The target is L-2-amino-thiazoline-4-carboxylic acid hydrolase from Spirochaetota.

Target sequence: MNEQNETRTLQLFYAGLMVDAAANFEHFGVAQQVREKKAREQAVAAPAQLAQLGIRSPRELFERFSGIFGCARWELAELEGGVVQAETRSCLACAIAKKRGGGKPCELYCINPFRGLAQALNPARELEVQETLWEGGRCLFRLS

Starting minibinder: GGITLEEFEEIVEELKDKLEKNEEGEFDLELFIDAYDQAQDLLQEVDDEDGEEVQKVFDEFMDKFLDIFFKFMDNQDAESDS

The two are predicted to dock like this:
Amino acid sequence: MNEQNETRTLQLFYAGLMVDAAANFEHFGVAQQVREKKAREQAVAAPAQLAQLGIRSPRELFERFSGIFGCARWELAELEGGVVQAETRSCLACAIAKKRGGGKPCELYCINPFRGLAQALNPARELEVQETLWEGGRCLFRLS
Amino acid sequence: GGITLEEFEEIVEELKDKLEKNEEGEFDLELFIDAYDQAQDLLQEVDDEDGEEVQKVFDEFMDKFLDIFFKFMDNQDAESDS
């Protein structure tokens, strides 16, 4: 197996593990507590994560995470005022969660991490979630 | 947008056939992952004017893909074979 396929294989298994964990959190009635705890922890960890990953801009944020986790292939656009819009029509974690009957994985593993990292880049930044594949036809995020 | 809905449907059906042949023979994980990557590439290229039908076609591919994937996860999810 070549290096590229090994990475994609790990991304597939990681998505499966994420969704399994989220499903167990829901099954045992602790999903909201976990969401809140992870959001606080991610806010604390985000500056070190940015430094370790070399993320210095909103564009780099989406590009690096697409390359590492592989759940989505973000199409990026820059709008006026330096706003980055990110869109995807597929997400592996969402597809797995819907098929398993699990809970929405988006806040635990995507939205809250992106929000925490974006705020660590600039505390005034706001991640706006316009649509998610959980209830619509795409994920559409704007980071100002 | 680089391909039509009809082209998308035809190619995705070919990918589903590849998944089925891969499952029936000696399973090749690399070919399995490649089929998923190709489906994602096509999804990003297809004309989105027919978004509902595009999503239906892709969801059917993902359903088959995940059926096969869960069989290899060695758990209760593999009980119902397709």

Nothing here has been measured: all structures and effects on binding are computed predictions.

The first design substitutes V to I at position 46, F to Q at 69 and M to Y at 73, and is predicted to be tolerated. On the binder's third helix, Q69 keeps the target's L12 but loses F13, which Y73 covers as the methionine did. Loop residue 46 still only grazes the target's R89. The starting design remains the running best.

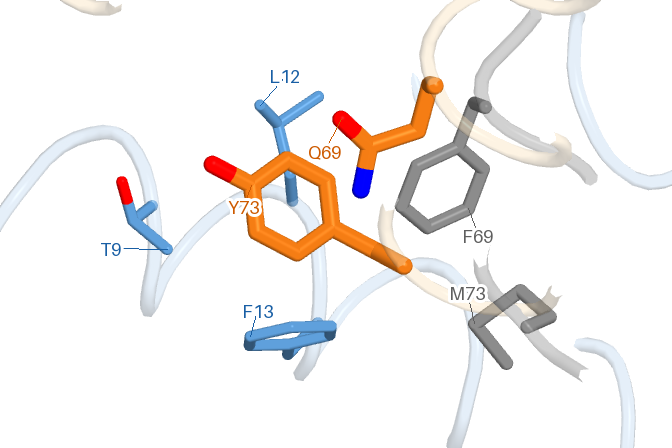
F to Q at 69 and M to Y at 73 near the target's T9, L12 and F13, with old side chains gray, new ones orange and target residues blue. The close-ups each come from a single predicted structure, whose polar contacts are dashed; only those that persist from model to model count as bonds in the text.

With E to Q at position 30, I to F at 33, F to Y at 70 and E to D at 79, predicted affinity is higher. On the binder's second helix, F33 spreads across the target's N5, R8 and L12, where isoleucine reached only R8, and Q30 hydrogen-bonds to the target's N2 as well as N5. Y70 trades packing for a hydrogen bond to the target's R100, while D79 lies off the interface. Broader coverage of the target's N-terminal helix may help, though no substitution is isolated. All four enter the running best.

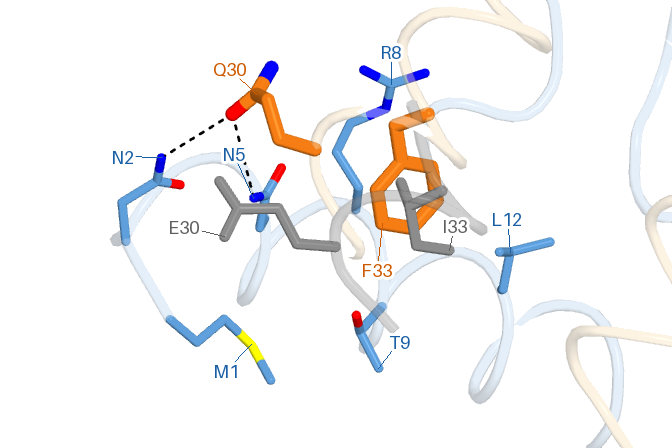
I to F at 33 and E to Q at 30 beside the target's N2, N5, R8 and L12.

Substituting F to D at position 33, L to I at 43 and Q to L at 55 is predicted to be damaging. D33 forms a salt bridge with the target's R8 but abandons N5 and L12. I43 preserves the contacts with the target's R89, and L55 adds G137 to L133. The ion pair probably cannot replace the surface buried by the ring, and the design is dropped.

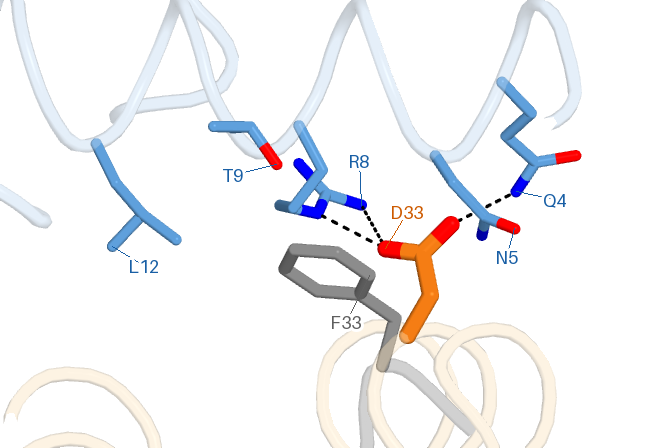
F to D at 33 near the target's N5, R8 and L12.

D to R at position 41 with D to I at 48 leaves predicted affinity about level. The binder's positions 41 and 37 both lose salt bridges to the target's R73, while I48, on the third helix, settles against the target's R89. Loss and gain may cancel; the running best stands.

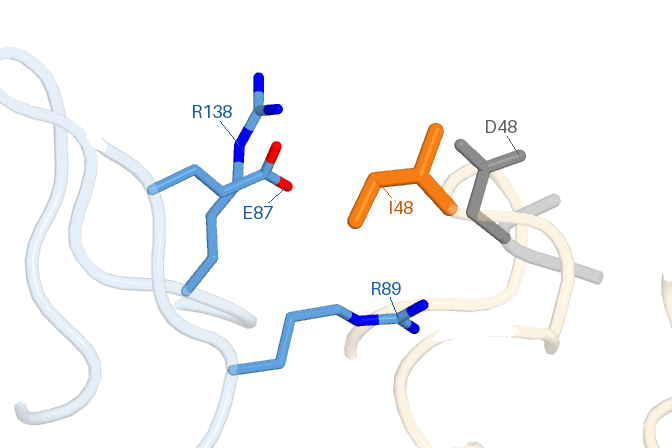
D to I at 48 among the target's E87, R89 and R138.

The next design combines E to D at position 20, Q to E at 30, L to I at 43 and Q to R at 44. Its predicted effect is neutral, and it is not kept. R44 pairs with the target's E75 but also approaches the like-charged R73, and E30 gives up the hydrogen bonds to the target's N2 and N5. I43 behaves like leucine, and D20 is away from the target.

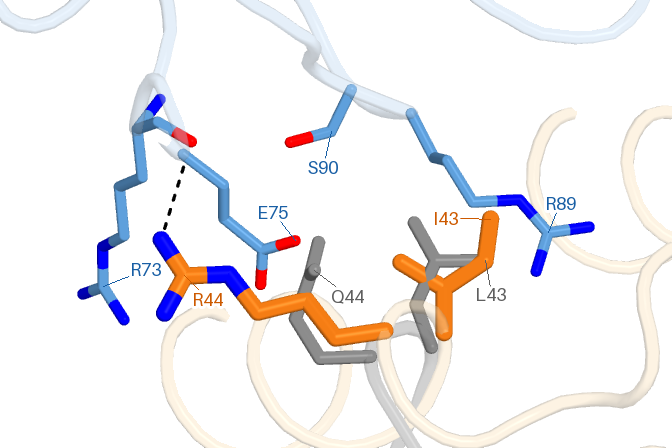
Q to R at 44 and L to I at 43 by the target's R73, E75 and R89.

For D to A at position 63, L to I at 66 and Y to L at 70, all on the third helix, the predicted effect is negative. A63 loses its salt bridge and backbone hydrogen bond with the target's K99, and the binder's D59 disengages from the target's K98. I66 retains the target's A95, I96 and K99, while L70 touches R100 without hydrogen bonding. Weaker pairing with the lysines is a plausible cause, and the design is discarded.

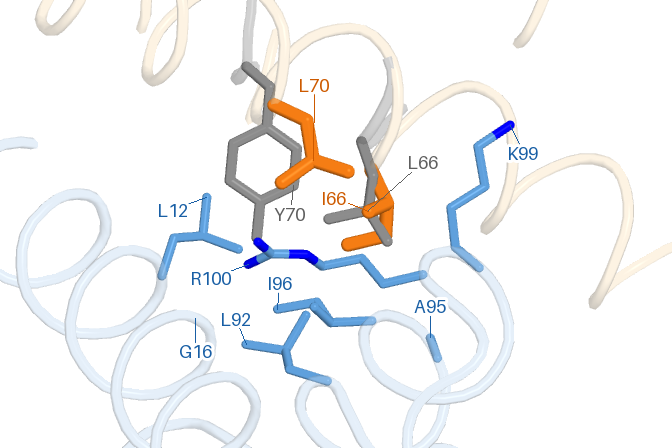
L to I at 66 and Y to L at 70 facing the target's A95, I96, K99 and R100.

L to I at position 43, Q to M at 44, D to P at 47 and S to A at 80 are together predicted to be tolerated. M44 lies across the target's E75, E87, T88 and R89, far more than glutamine reached, but the binder's Q30 loses the target's N2. The other three substitutions alter little, and the added contact does not displace the running best.

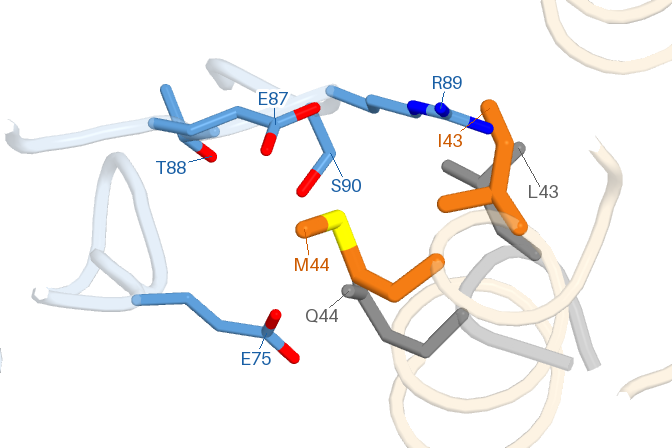
Q to M at 44 and L to I at 43 along the target's E75, E87, T88 and R89.

Predicted affinity is essentially unchanged by Q to N at position 44, L to I at 66 and Y to R at 70. N44 stays peripheral, I66 keeps leucine's partners, and R70 loses the target's R100. Nothing is carried forward, but the hydrogen bond from position 70 appears dispensable, which makes the loss of the binder's D63 a likelier source of the earlier damage.

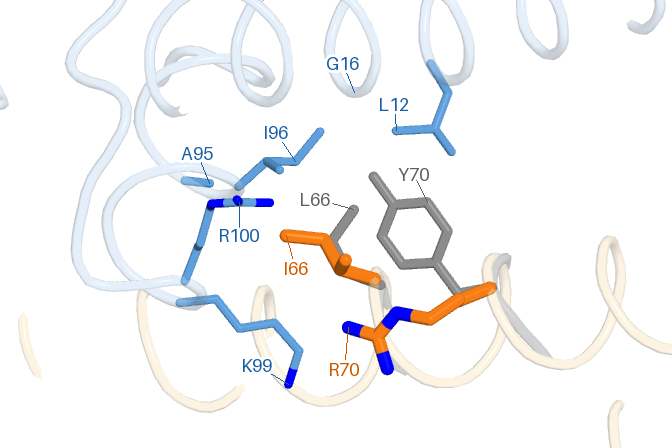
L to I at 66 and Y to R at 70 near the target's A95, I96, K99 and R100.

A design with E to R at position 9, E to N at 52 and Q to S at 55 is predicted to be advantageous. On the third helix, N52 hydrogen-bonds to the backbone of the target's G137, where glutamate made no lasting contact. The shorter S55 eases off the target's L133, perhaps making room for the glycine-containing loop. The binder's R9 remains off the interface. These three join the running best.

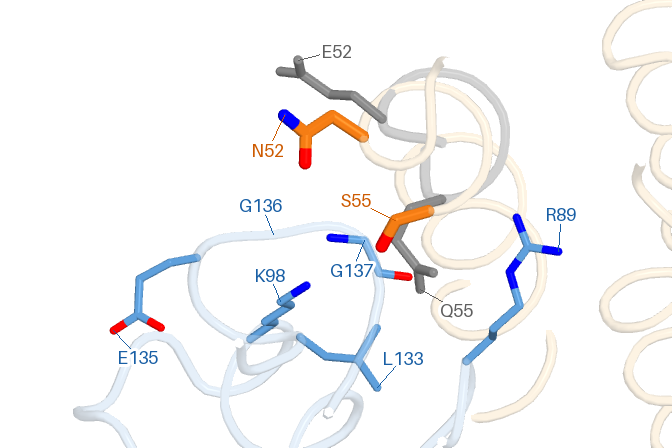
Q to S at 55 and E to N at 52 beside the target's L133, G136 and G137.

After L to E at position 29, L to G at 43 and F to R at 58, predicted affinity is much lower. E29 withdraws from the target's M1 and N5, and G43 from R89 and S90. R58 hydrogen-bonds to the backbone of the target's R89, but puts a charge where a ring rested against S90. Three hydrophobic side chains are gone, and glycine may also destabilize the second helix. The running best is retained.

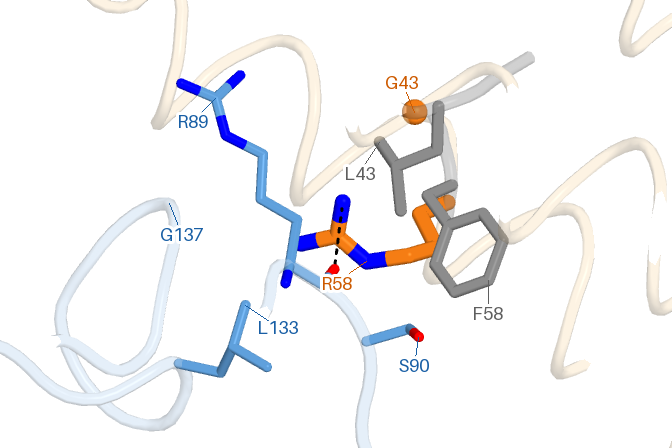
F to R at 58 and L to G at 43 next to the target's R89 and S90.

Pairing F to Y at position 58 with F to V at 69 has a negative predicted effect. Y58 still meets the target's S90, but V69 keeps only L12 and loses T9, and the binder's Y36 leaves the target's L92. Since glutamine was tolerated at 69 in another combination, valine's short, branched shape or the new hydroxyl at 58 may matter more than the missing ring. Neither is adopted.

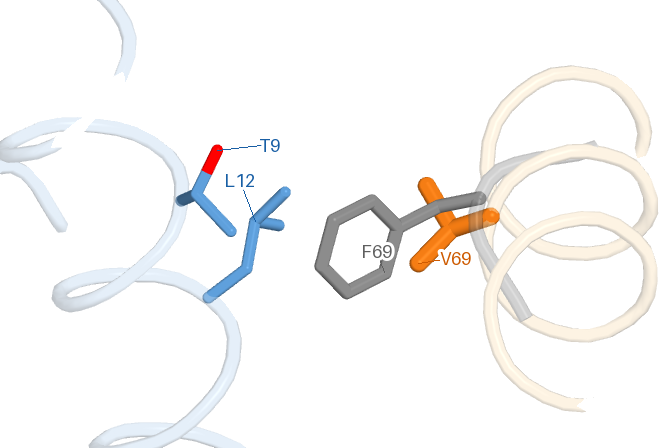
F to V at 69 opposite the target's T9 and L12.

L to Q at position 29 and Q to E at 44 are predicted to be tolerated. Q29 gives up packing against the target's M1 and N5. E44 bridges to the target's R73 but sits near E75, mirroring arginine at this position: either charge finds both an attractive and a repulsive neighbor. The running best is unchanged.

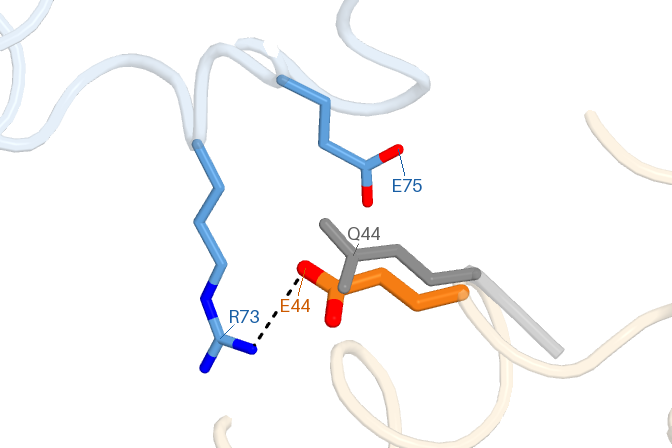
Q to E at 44 by the target's R73 and E75.

The predicted effect of G to L at position 51 and D to F at 74 is positive. Where glycine only brushed the target's G137, L51 lies against R89 and R138, whose long side chains offer nonpolar surface. F74 reaches the target's F13, which aspartate did not engage, and the binder's D48 gains a salt bridge to the target's R89 despite nearing E87. Added burial at both ends of the third helix probably helps. This becomes the running best.

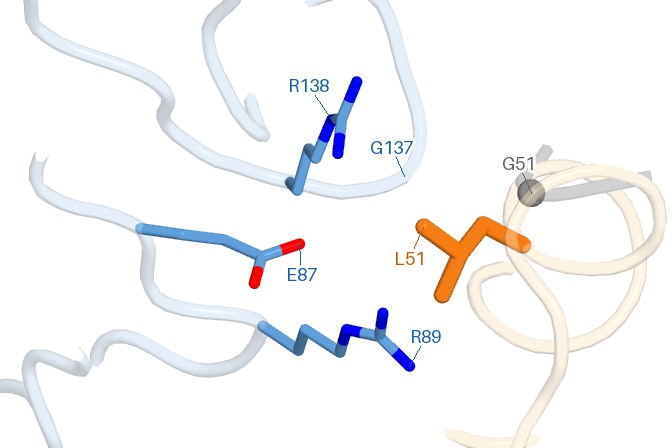
G to L at 51 among the target's R89, G137 and R138.

Predicted affinity is lower with L to D at position 51 and L to I at 66. D51 forms salt bridges with the target's R89 and R138, but the binder's D48 loses its own to R89. I66 keeps its contacts and was tolerated before, so these arginines seem better served by a hydrophobic residue at 51. Both leucines stay.

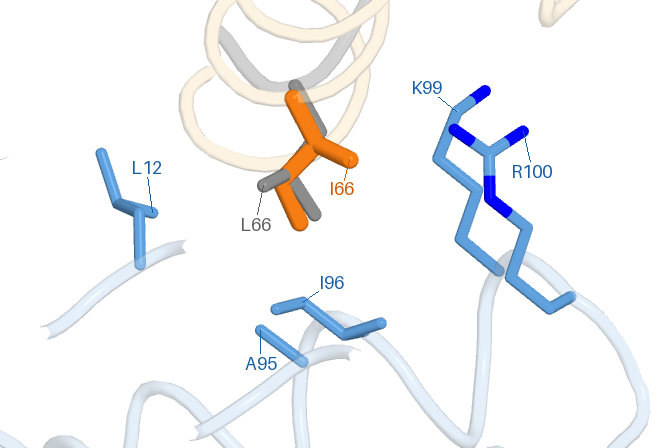
L to I at 66 against the target's A95, I96 and K99.

Along the second helix, L to F at position 29, F to L at 33 and D to T at 41 are predicted to be damaging. F29 loses the target's N5, L33 falls short of L12, and T41 holds R73 by a hydrogen bond in place of a salt bridge. The result again suggests that position 33 benefits from a ring, though the causes cannot be separated. The design is set aside.

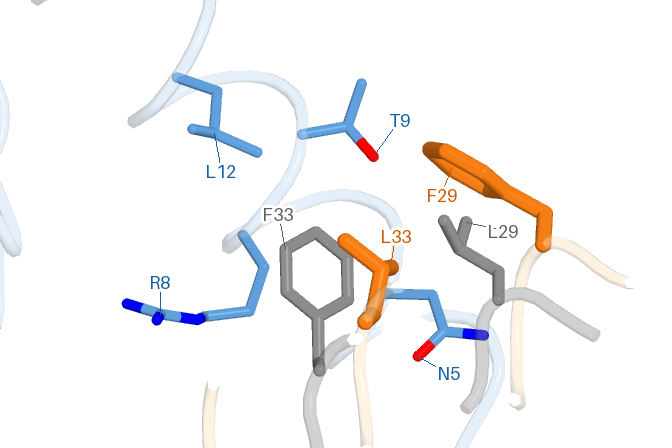
F to L at 33 and L to F at 29 near the target's N5, R8, T9 and L12.

L to Q at position 29, V to K at 46, F to I at 58 and F to V at 69 have a strongly negative predicted effect. Q29 swaps the target's N5 for a hydrogen bond to T9, and K46 loses the backbone hydrogen bond to R89. I58 no longer reaches the target's S90, and V69 loses T9 and F13. Glutamine at 29 was tolerated earlier, so suspicion falls on the two smaller side chains and the lysine near an arginine. None is kept.

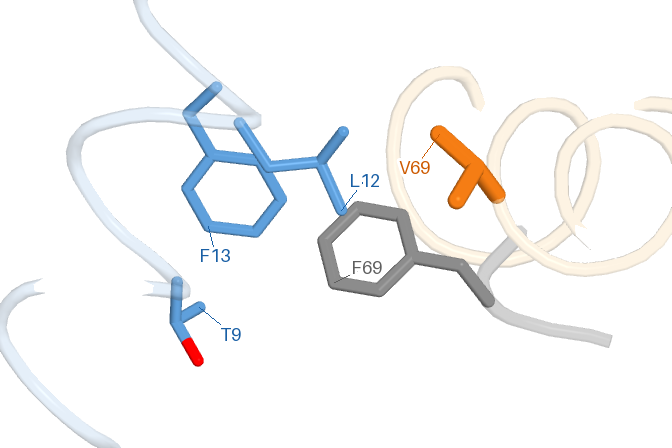
F to V at 69 facing the target's T9, L12 and F13.

With Q to Y at position 40 and L to Y at 51, predicted affinity is lower. Y40 reaches the backbone of the target's R73 but loses glutamine's hydrogen bond to S90. Y51 shifts from the target's R89 toward E131, and the binder's L43 and V46 lose their backbone hydrogen bonds to R89. The bulky rings may disturb the fit around this arginine, and the running best holds.

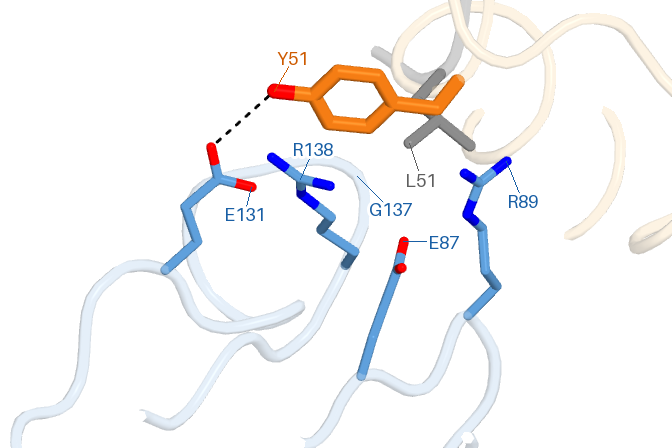
L to Y at 51 among the target's R89, E131, G137 and R138.

Substituting Y to L at position 36, Q to E at 40 and S to T at 55 is predicted to be damaging. L36 loses the target's L92, and E40 exchanges hydrogen bonds to R73 and S90 for a salt bridge with R73. T55 hydrogen-bonds to the backbone of the target's G137, but the binder's D48 and L51 both lose hold of R89. The new polar contacts apparently fail to compensate, and the design is not retained.

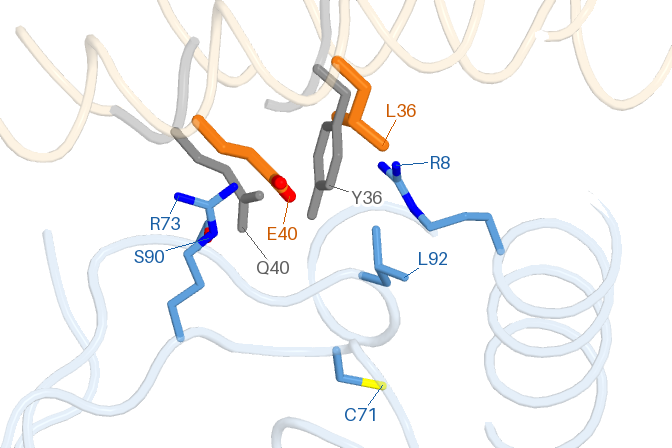
Q to E at 40 and Y to L at 36 near the target's R8, R73, S90 and L92.

The overall best is the design that introduced L51 and F74, and its predicted affinity is much higher than at the start. It also carries R9, Q30, F33, N52, S55, Y70 and D79, and its interface is modelled with confidence.

Final sequence: GGITLEEFREIVEELKDKLEKNEEGEFDLQLFFDAYDQAQDLLQEVDDEDLNEVSKVFDEFMDKFLDIFYKFMFNQDADSDS

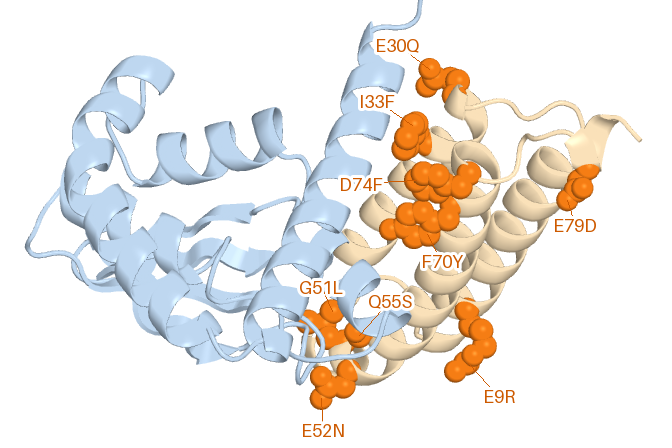
The final complex, with the target pale blue, the binder pale orange and side chains that differ from the start as orange spheres.

The predictions favor a binder whose second and third helices cover the target with large hydrophobic side chains, although each preference is inferred from combined substitutions. Aromatic residues at binder positions 33, 69 and 74 suit the target's N-terminal helix, from N5 to F13, while Y36 meets the target's L92 and F58 its S90. Leucine or isoleucine serves at 43, beside the target's R89, and at 66, against A95 and I96. Position 51 favors leucine against the target's R89 and R138.

Among the binder's polar residues, the predictions favor glutamine at 30 and 40, and N52 with a small S55 beside the target's G137. Aspartates at 59 and 63 complement the target's K98 and K99, whereas positions 44 and 70 accept varied side chains. The substitutions to avoid are aspartate at 33 or 51, even with the salt bridges it makes, glycine at 43, replacement of F58, valine at 69, and tyrosines together at 40 and 51.